# Recognition of a Bacterial DUF302 Domain by a Nanobody

A surface rich in arginine poses a mixed chemical problem, because each side chain offers a charged, hydrogen-bonding tip on a nonpolar stem. The site on this bacterial DUF302 domain-containing protein set helical arginines beside strands bearing hydrophobic side chains and accessible backbone. A binder had to reconcile charge, packing and backbone geometry.

All structures and outcomes described here were computed, and none was measured. Residues are numbered sequentially along each chain, without an antibody numbering scheme.

Target sequence: MRYLLIATLALFGSLSIPPAHAGGNGLITLRSAHSMTRTIQRLRSALRAKGMSVFAQIDHARGAGRVGLELRPTTLLIFGNPKMGTLLMECKQGVGIDLPQKMLAWRDARGRVWLTYNDPRYLAGRHHLGRCGAATIRKMSVILRRFAKAAVAP

Starting nanobody: QVQLQESGGGLVQAGGSLRLSCAASGSIGRIEEMGWYRQAPGKLRELVAAITDGGSTEYADSVKGRFTISRDNAKNTVYLQMNSLKAEDTAVYYCNAPIRRGYITLPYWGQGTQVTVSS

The two are predicted to dock like this:
Amino acid sequence: MRYLLIATLALFGSLSIPPAHAGGNGLITLRSAHSMTRTIQRLRSALRAKGMSVFAQIDHARGAGRVGLELRPTTLLIFGNPKMGTLLMECKQGVGIDLPQKMLAWRDARGRVWLTYNDPRYLAGRHHLGRCGAATIRKMSVILRRFAKAAVAP
Amino acid sequence: QVQLQESGGGLVQAGGSLRLSCAASGSIGRIEEMGWYRQAPGKLRELVAAITDGGSTEYADSVKGRFTISRDNAKNTVYLQMNSLKAEDTAVYYCNAPIRRGYITLPYWGQGTQVTVSS
């Protein structure tokens, strides 16, 4: 009698939220546990709860459709508060090209939903802020990570 | 074009009630969420309550249990029932809705309605 050893592959799917890293391009990207719609709703709710103003939402896929092109779901949310933005622009007025802050929700070819935003530390380097606005950059980094995690977490 | 029209503010004694209304009009599609904000003199504007077109609600901690937000999707109208009013509820109350125009959604604001709670 041959005993078949059935190796039961214990698929313990680790619930891993990908680490938020500032890559060489200054982007932080997190995997969402939610649909496009739910990710955006959760982000908007987190922003409202913390007194952030939402200035615009841009549906790039709908925009592509209006000109006869196809784009997988890609939605930009533009938000901020004037105090934090003004503190940075007092350091270097040109930083305003990268403000207000924004987050992009997008669905890839495999159906996975992502949330991407600019690392404030990268923006500080790009605009040569040095030590000016360092406290504001640290606050932005913490706050943006919290918003992103609220939007994407299970 | 797109307008948010508020009504129902006024003067009320502490412990009293008011009902605010805000109707969205103009060339609009589905409004996915509507809300109420308030601003007291010398203070920042703050969220009071928000509601989605599916009926999910959110409230500031300071008004939970006293205020109720509701909406009529067919009329694109949002309501705020304010009960057990306190002096600290005195503010200008603003209606807000993010409204899609084409592929861009922008925030629209009403002009505000004064609520004054006398002690």
């Amino acid at each position: 009698m041959r005993y078949l050893l059935i190796a039961t592959l214990a698929l313990f799917g680790s619930l891993s939220i990908p680490p938020a890293h500032a890559g060489g391009n200054g982007l932080i990207t997190l995997r969402s546990a939610h649909s496009m719609t739910r990710t955006i709703q959760r982000l908007r709710s987190a922003l409202r709860a913390k007194g952030m103003s939402v200035f615009a939402q841009i549906d790039h896929a709908r925009g592509a459709g209006r000109v006869g092109l196809e784009l997988r779901p890609t939605t930009l949310l533009i938000f901020g508060n004037p105090k934090m933005g003004t503190l940075l622009m007092e350091c270097k007025q040109g930083v305003g090209i990268d403000l207000p802050q924004k987050m992009l929700a997008w669905r890839d070819a495999r159906g996975r939903v992502w949330l991407t935003y600019n690392d404030p530390r990268y923006l500080a380097g790009r605009h040569h802020l040095g030590r000016c606005g360092a406290a504001t950059i640290r606050k932005m980094s913490v706050i943006l990570r919290r918003f992103a995690k609220a939007a994407v977490a299970p | 074009q797109v307008q948010l029209q508020e009504s129902g503010g006024g003067l009320v004694q502490a412990g009293g009630s008011l009902r605010l209304s805000c109707a969205a009009s103009g060339s609009i599609g589905r409004i996915e969420e509507m809300g109420w904000y308030r601003q007291a003199p010398g203070k920042l504007r703050e969220l009071v309550a928000a509601i989605t077109d599916g009926g999910s609600t959110e409230y500031a901690d300071s008004v939970k249990g006293r205020f109720t937000i509701s909406r009529d999707n067919a009329k694109n109208t949002v309501y705020l029932q304010m009960n057990s009013l306190k002096a600290e509820d005195t503010a200008v109350y603003y209606c807000n809705a993010p409204i899609r125009r084409g592929y861009i959604t922008l925030p629209y604001w009403g002009q505000g309605t004064q609520v004054t709670v006398s002690s």

In the starting model, the binder's Glu33, in CDR1, formed salt bridges with target Arg44 and Arg48. Framework Leu47 and CDR2 residues Ala50 and Glu58 also gathered around Arg48. CDR3 ran along the target strand from Phe55 to Asp59 and reached the helix carrying Arg62 and Arg66. Each design was made from the best one so far, the incumbent, and compared with it.

## Tyr103Arg and Pro107Phe

The CDR3 mutations Tyr103Arg and Pro107Phe registered a large fall in predicted affinity. Tyr103 had rested against target Ile58, Asp59, Arg62, Gly63 and Arg66, with a main-chain hydrogen bond to Asp59, while Pro107 lay on target Phe55. The variant could not be placed reliably. An arginine among arginines may have been repelled, but either mutation could have caused the loss.

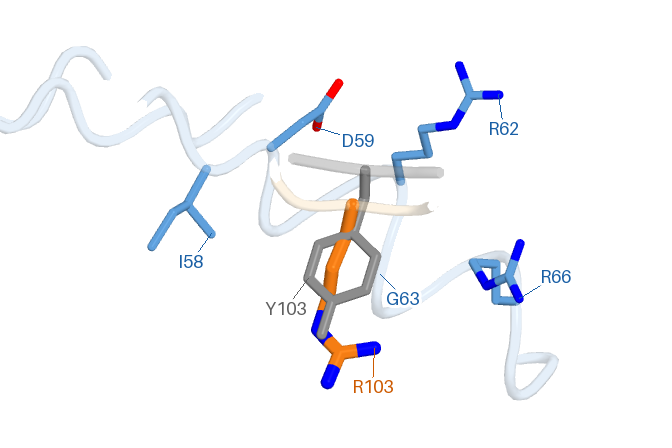
Tyr103Arg beside target Ile58, Asp59, Arg62 and Arg66, with the old side chain in gray, the new one in orange and target residues in blue. Throughout, dashed lines are the polar contacts of just the one model drawn; the discussion ignores those that don't recur across predictions.

## Tyr103Phe

Assessed alone, Tyr103Phe was predicted to perform like the incumbent, which stayed in place. Phenylalanine met the same target residues and kept the backbone bond to Asp59. The tyrosine hydroxyl therefore appeared to contribute little.

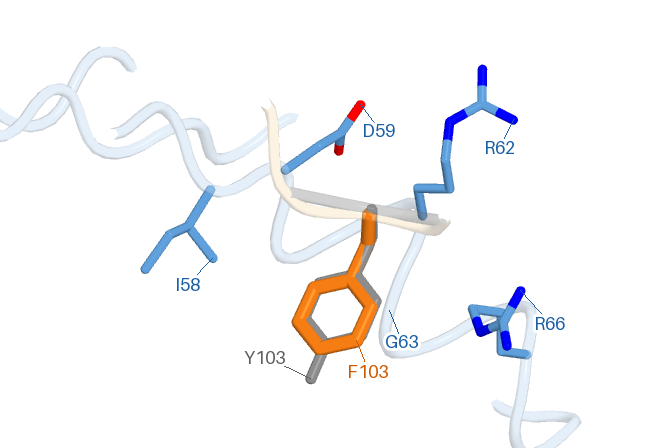
Tyr103Phe with target Ile58, Asp59, Arg62, Gly63 and Arg66.

## Pro98Asp and Tyr103Asp

Introduced together, Pro98Asp and Tyr103Asp severely compromised the computed affinity. Pro98, in CDR3, had leaned on target Arg44, and no dependable complex emerged for the variant. Carboxylates might seem natural partners for the nearby arginines, but any attraction apparently failed to repay the loss of the proline and the aromatic ring.

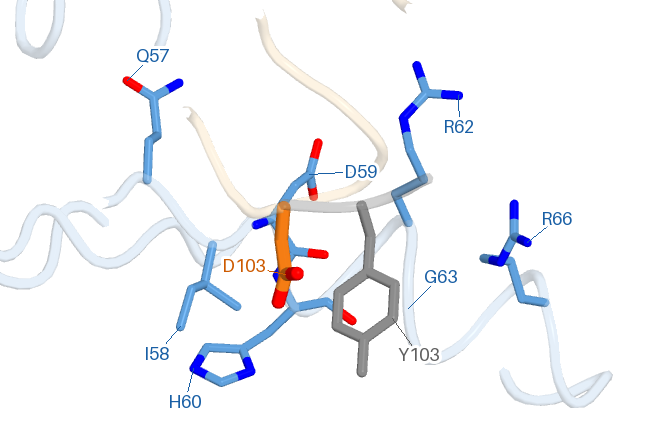
Tyr103Asp, laid onto the earlier design's pose, near target Ile58, Asp59, Arg62 and Arg66.

## Tyr103Asp and Pro107Asp

With Tyr103Asp and Pro107Asp made, recognition was predicted to deteriorate sharply. Both original rings had packed against the target, and the variant's binding mode was uncertain. Small charged groups, costly to strip of water, were plausibly poor substitutes.

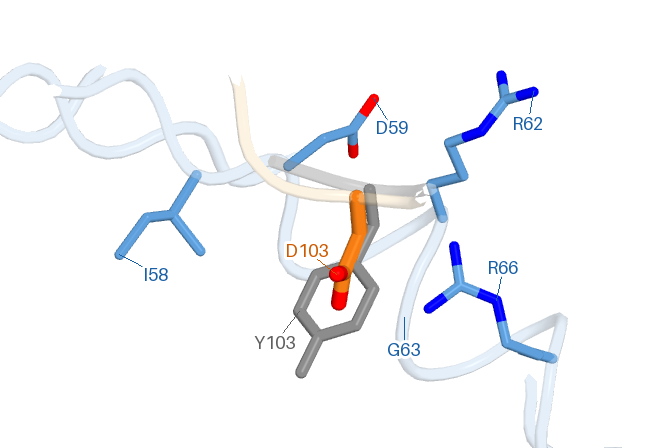
Tyr103Asp among target Ile58, Asp59, Arg62, Gly63 and Arg66.

## Pro107Asn

Versus the incumbent, the Pro107Asn variant was modelled as much the weaker binder. This single mutation left no trustworthy bound structure. Proline may have mattered for its nonpolar contact with target Phe55, for its restraint of the CDR3 backbone, or for both.

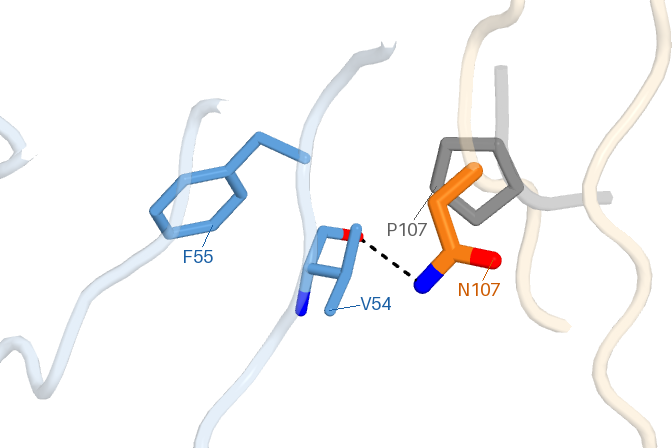
Pro107Asn beside target Val54 and Phe55.

## Arg100Ile and Tyr103Phe

Where Arg100Ile and Tyr103Phe were combined, predicted affinity fell steeply. The binder's Arg100 had lain against target Arg62 despite their like charges, and its replacement gave no convincing complex. Since Tyr103Phe alone had been tolerated, Arg100Ile was the likelier cause. The long arginine may have supplied packing or a loop shape that branched isoleucine could not.

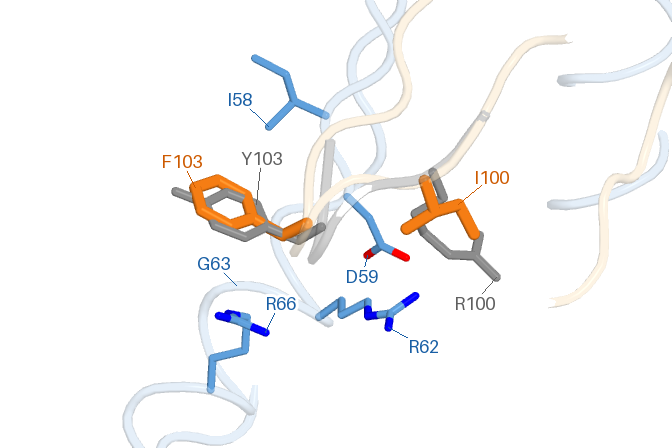
Tyr103Phe and Arg100Ile with target Ile58, Asp59, Arg62 and Arg66.

## Thr52Val

Thr52Val, in CDR2, registered a rise in predicted affinity, and this design became the incumbent. Threonine had made no steady contact, whereas valine just grazed target Arg48. Elsewhere, binder Ile104 lost its packing on target Ile58. A methyl in place of a hydroxyl may have suited the arginine's stem, although so faint a contact hardly explained the gain.

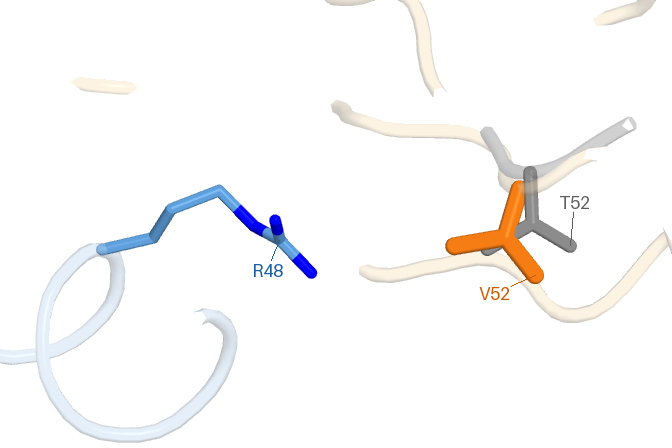
Thr52Val near target Arg48.

## Glu58Gln

Assessed with Val52 in place, Glu58Gln outperformed the incumbent in the predictions and was carried forward. The binder's glutamate had formed a salt bridge with target Arg48, and had both touched and hydrogen-bonded to Ser45. Glutamine kept the Ser45 contacts, added a bond to that residue's backbone, and held Arg48 by a hydrogen bond. An amide can donate as well as accept, which probably compensated for the lost charge.

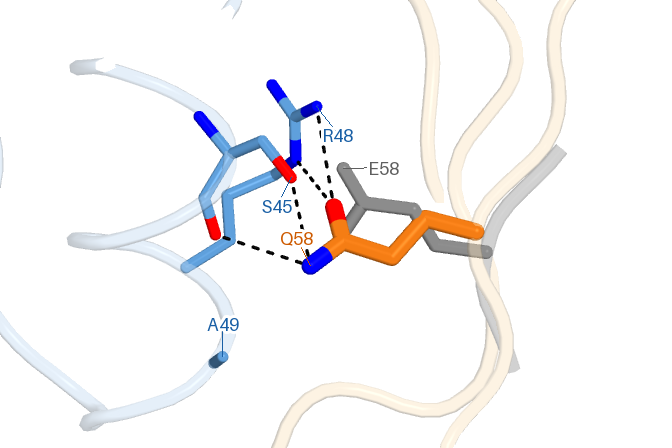
Glu58Gln with target Ser45, Arg48 and Ala49.

## Asp53Asn and Pro98Ala

Introduced into the binder, Asp53Asn and Pro98Ala improved the computed affinity, and both joined the incumbent. In CDR2, Asp53 had lacked a steady partner, while asparagine brushed target Gln41. Alanine retained only a trace of the proline's contact with target Arg44. These marginal contacts did not account for the improvement, and neither mutation could be credited separately.

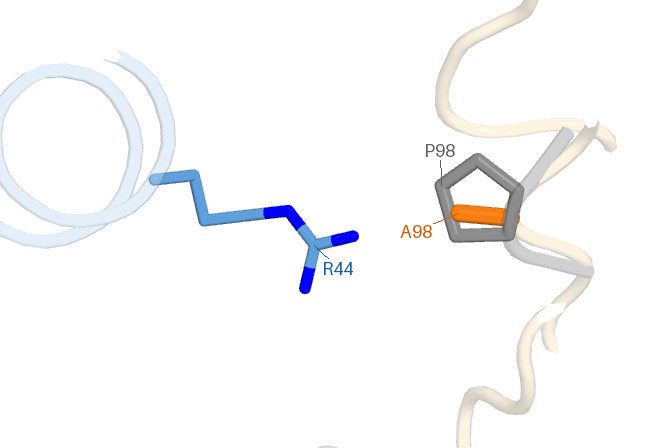
Pro98Ala beside target Arg44.

## Thr105Gln

With Thr105Gln made, recognition was expected to continue essentially unaltered, and the mutation was not kept. This CDR3 position retained its main-chain hydrogen bond to target Gln57. The new side chain also packed on Gln57, and binder Glu33 gained packing on target Arg44, without evident benefit. The position seemed to act mainly through its backbone.

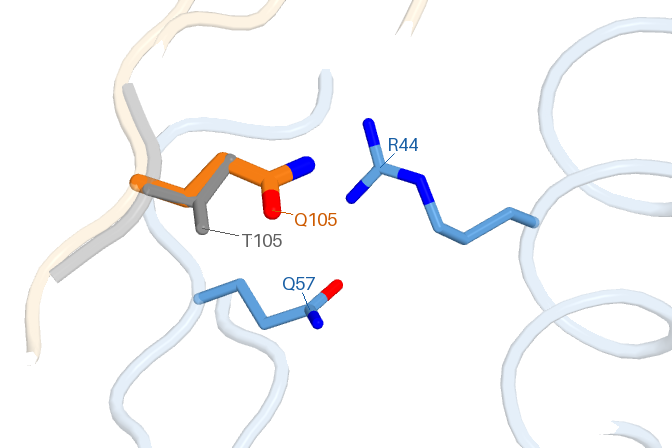
Thr105Gln with target Arg44 and Gln57.

## Glu33Gln and Pro107Phe

Versus the incumbent, the design bearing Glu33Gln and Pro107Phe was predicted to bind far more weakly. At position 33, salt bridges to target Arg44 and Arg48 became hydrogen bonds, with packing on Arg48. Phe107 spread beyond target Phe55 to Arg44, Val54 and Ala56, and formed a backbone bond with Phe55. Losing the negative charge, the proline's rigidity or both may have outweighed this broader contact.

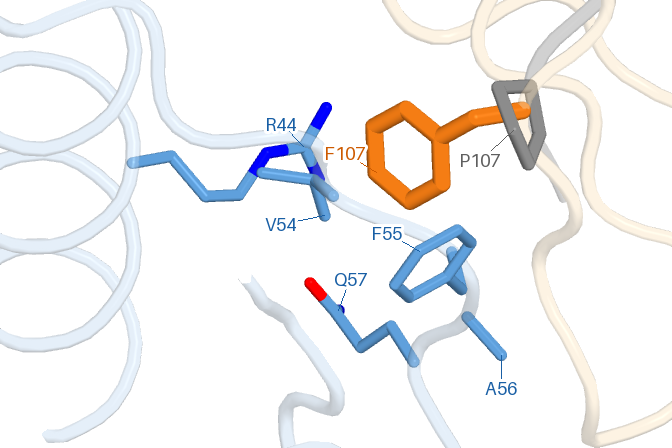
Pro107Phe among target Arg44, Val54, Phe55 and Ala56.

## Ala50Tyr and Ala98Trp

Where Ala50Tyr and Ala98Trp were made, modelled affinity dropped heavily. Tyr50 lay against target Arg48, as alanine had, and Trp98 turned a glancing contact with target Arg44 into packing on Arg44, Val54 and Ala56. The contacts alone did not explain the loss, though the bulky rings may have crowded a close-fitting interface.

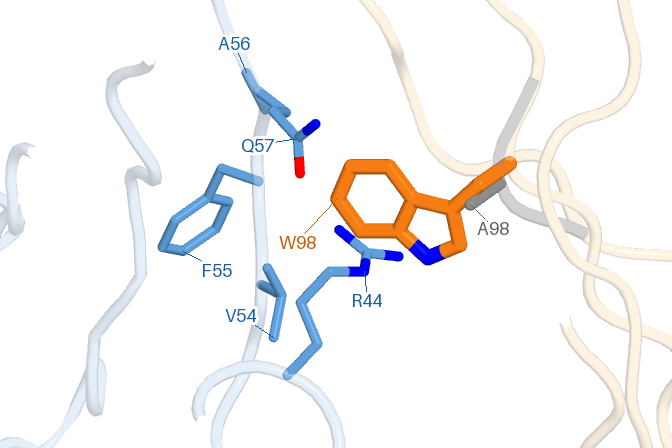
Ala98Trp with target Arg44, Val54, Phe55 and Ala56.

## Tyr103Trp and Ile104Arg

Tyr103Trp with Ile104Arg registered a large decline in predicted affinity. In the incumbent, Ile104 only skimmed target Gln57 and Ile58, beside the well-packed Tyr103. The variant found no reliable orientation. The indole may have been too large, or the added positive charge unwelcome on this basic surface.

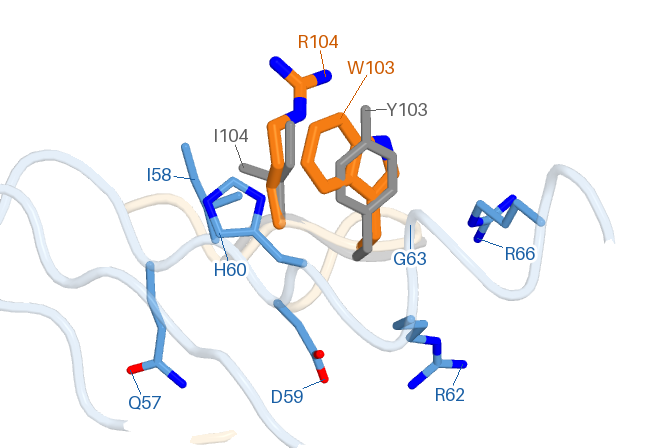
Tyr103Trp and Ile104Arg near target Gln57, Ile58, Arg62 and Arg66.

## Ala50Leu and Tyr103Ile

Assessed as a pair, Ala50Leu and Tyr103Ile were predicted to underperform the incumbent by a wide margin. Leu50 still met target Arg48, on which binder Gln58 now also packed. Ile103 kept the backbone bond to target Asp59 and contact with Arg62 and Gly63, but lost the packing on Ile58, Asp59 and Arg66. That smaller footprint suggested a need for a flat ring, although bulk at position 50 may have contributed.

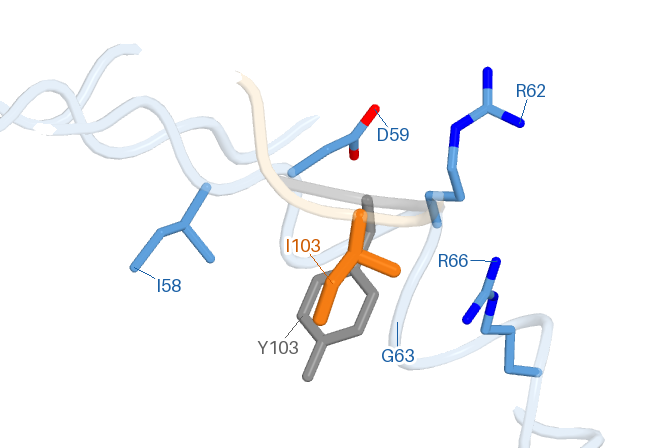
Tyr103Ile with target Ile58, Asp59, Arg62, Gly63 and Arg66.

## Ala50Gly and Gly102His

Introduced together, Ala50Gly and Gly102His compromised the computed affinity. Removing the methyl at position 50 ended its steady contact with target Arg48. In CDR3, Gly102 had scarcely reached target Arg62 and Arg66, whereas histidine packed on Arg66 and hydrogen-bonded to it. Binder Glu33 also gained packing on target Arg44. These additions may have been worth less than the lost methyl or the backbone freedom of Gly102.

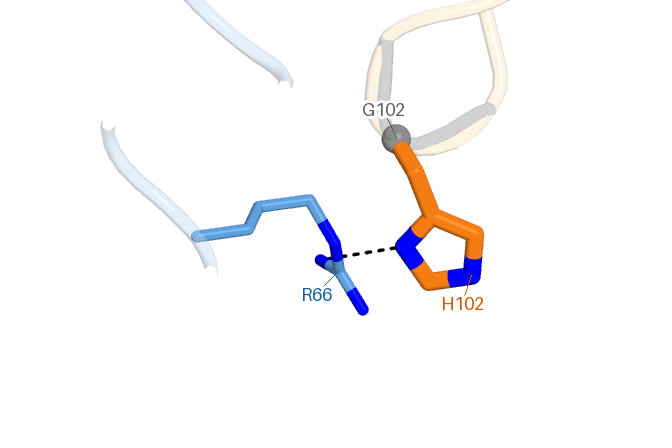
Gly102His beside target Arg66.

## Tyr103Gly and Ile104His

With Tyr103Gly and Ile104His made, recognition was expected to deteriorate greatly. No bound arrangement could be assigned with confidence. Glycine removed the ring that had spanned the target's strand and helix, a plausible cause, although the effect of replacing the lightly engaged Ile104 was not isolated.

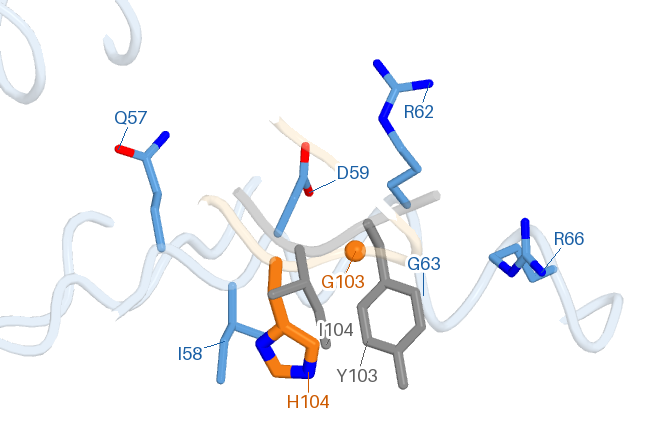
Tyr103Gly and Ile104His, laid onto the earlier design's pose, near target Gln57, Ile58, Arg62 and Arg66.

## The final design and the site's preferences

The best design carried Thr52Val, Asp53Asn, Glu58Gln and Pro98Ala. It was predicted to bind far better than the starting nanobody, with a confidently modelled interface.

Final sequence: QVQLQESGGGLVQAGGSLRLSCAASGSIGRIEEMGWYRQAPGKLRELVAAIVNGGSTQYADSVKGRFTISRDNAKNTVYLQMNSLKAEDTAVYYCNAAIRRGYITLPYWGQGTQVTVSS

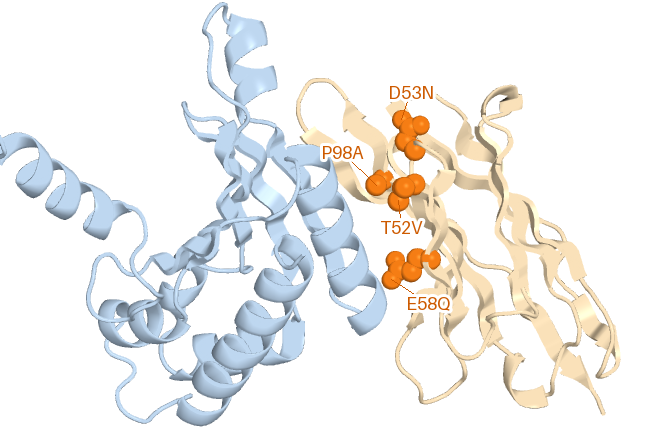
The whole final complex, with the target in pale blue, the binder in pale orange and side chains that differ from the start as orange spheres.

Around target Arg44, Ser45 and Arg48, the predictions favored a binder with glutamate at 33 for salt bridges, a neutral amide at 58 for hydrogen bonds, and nonpolar support from Leu47, Ala50 and, marginally, Val52. Asn53 and Ala98 were favored as a pair. Along the target strand, the preferred CDR3 made backbone bonds from positions 103 and 105, and set Leu106 on Ala56 and Pro107 on Phe55. It carried tyrosine or phenylalanine at 103 and kept Arg100, despite the like charge of target Arg62.

The predictions disfavored every design that replaced Pro107, altered Ala50 or put anything else at 103, though most of this evidence came from paired mutations. Neither extra aspartates in CDR3 nor larger side chains with more contacts brought a predicted gain. The computed improvements came from modest substitutions that left the main packing intact.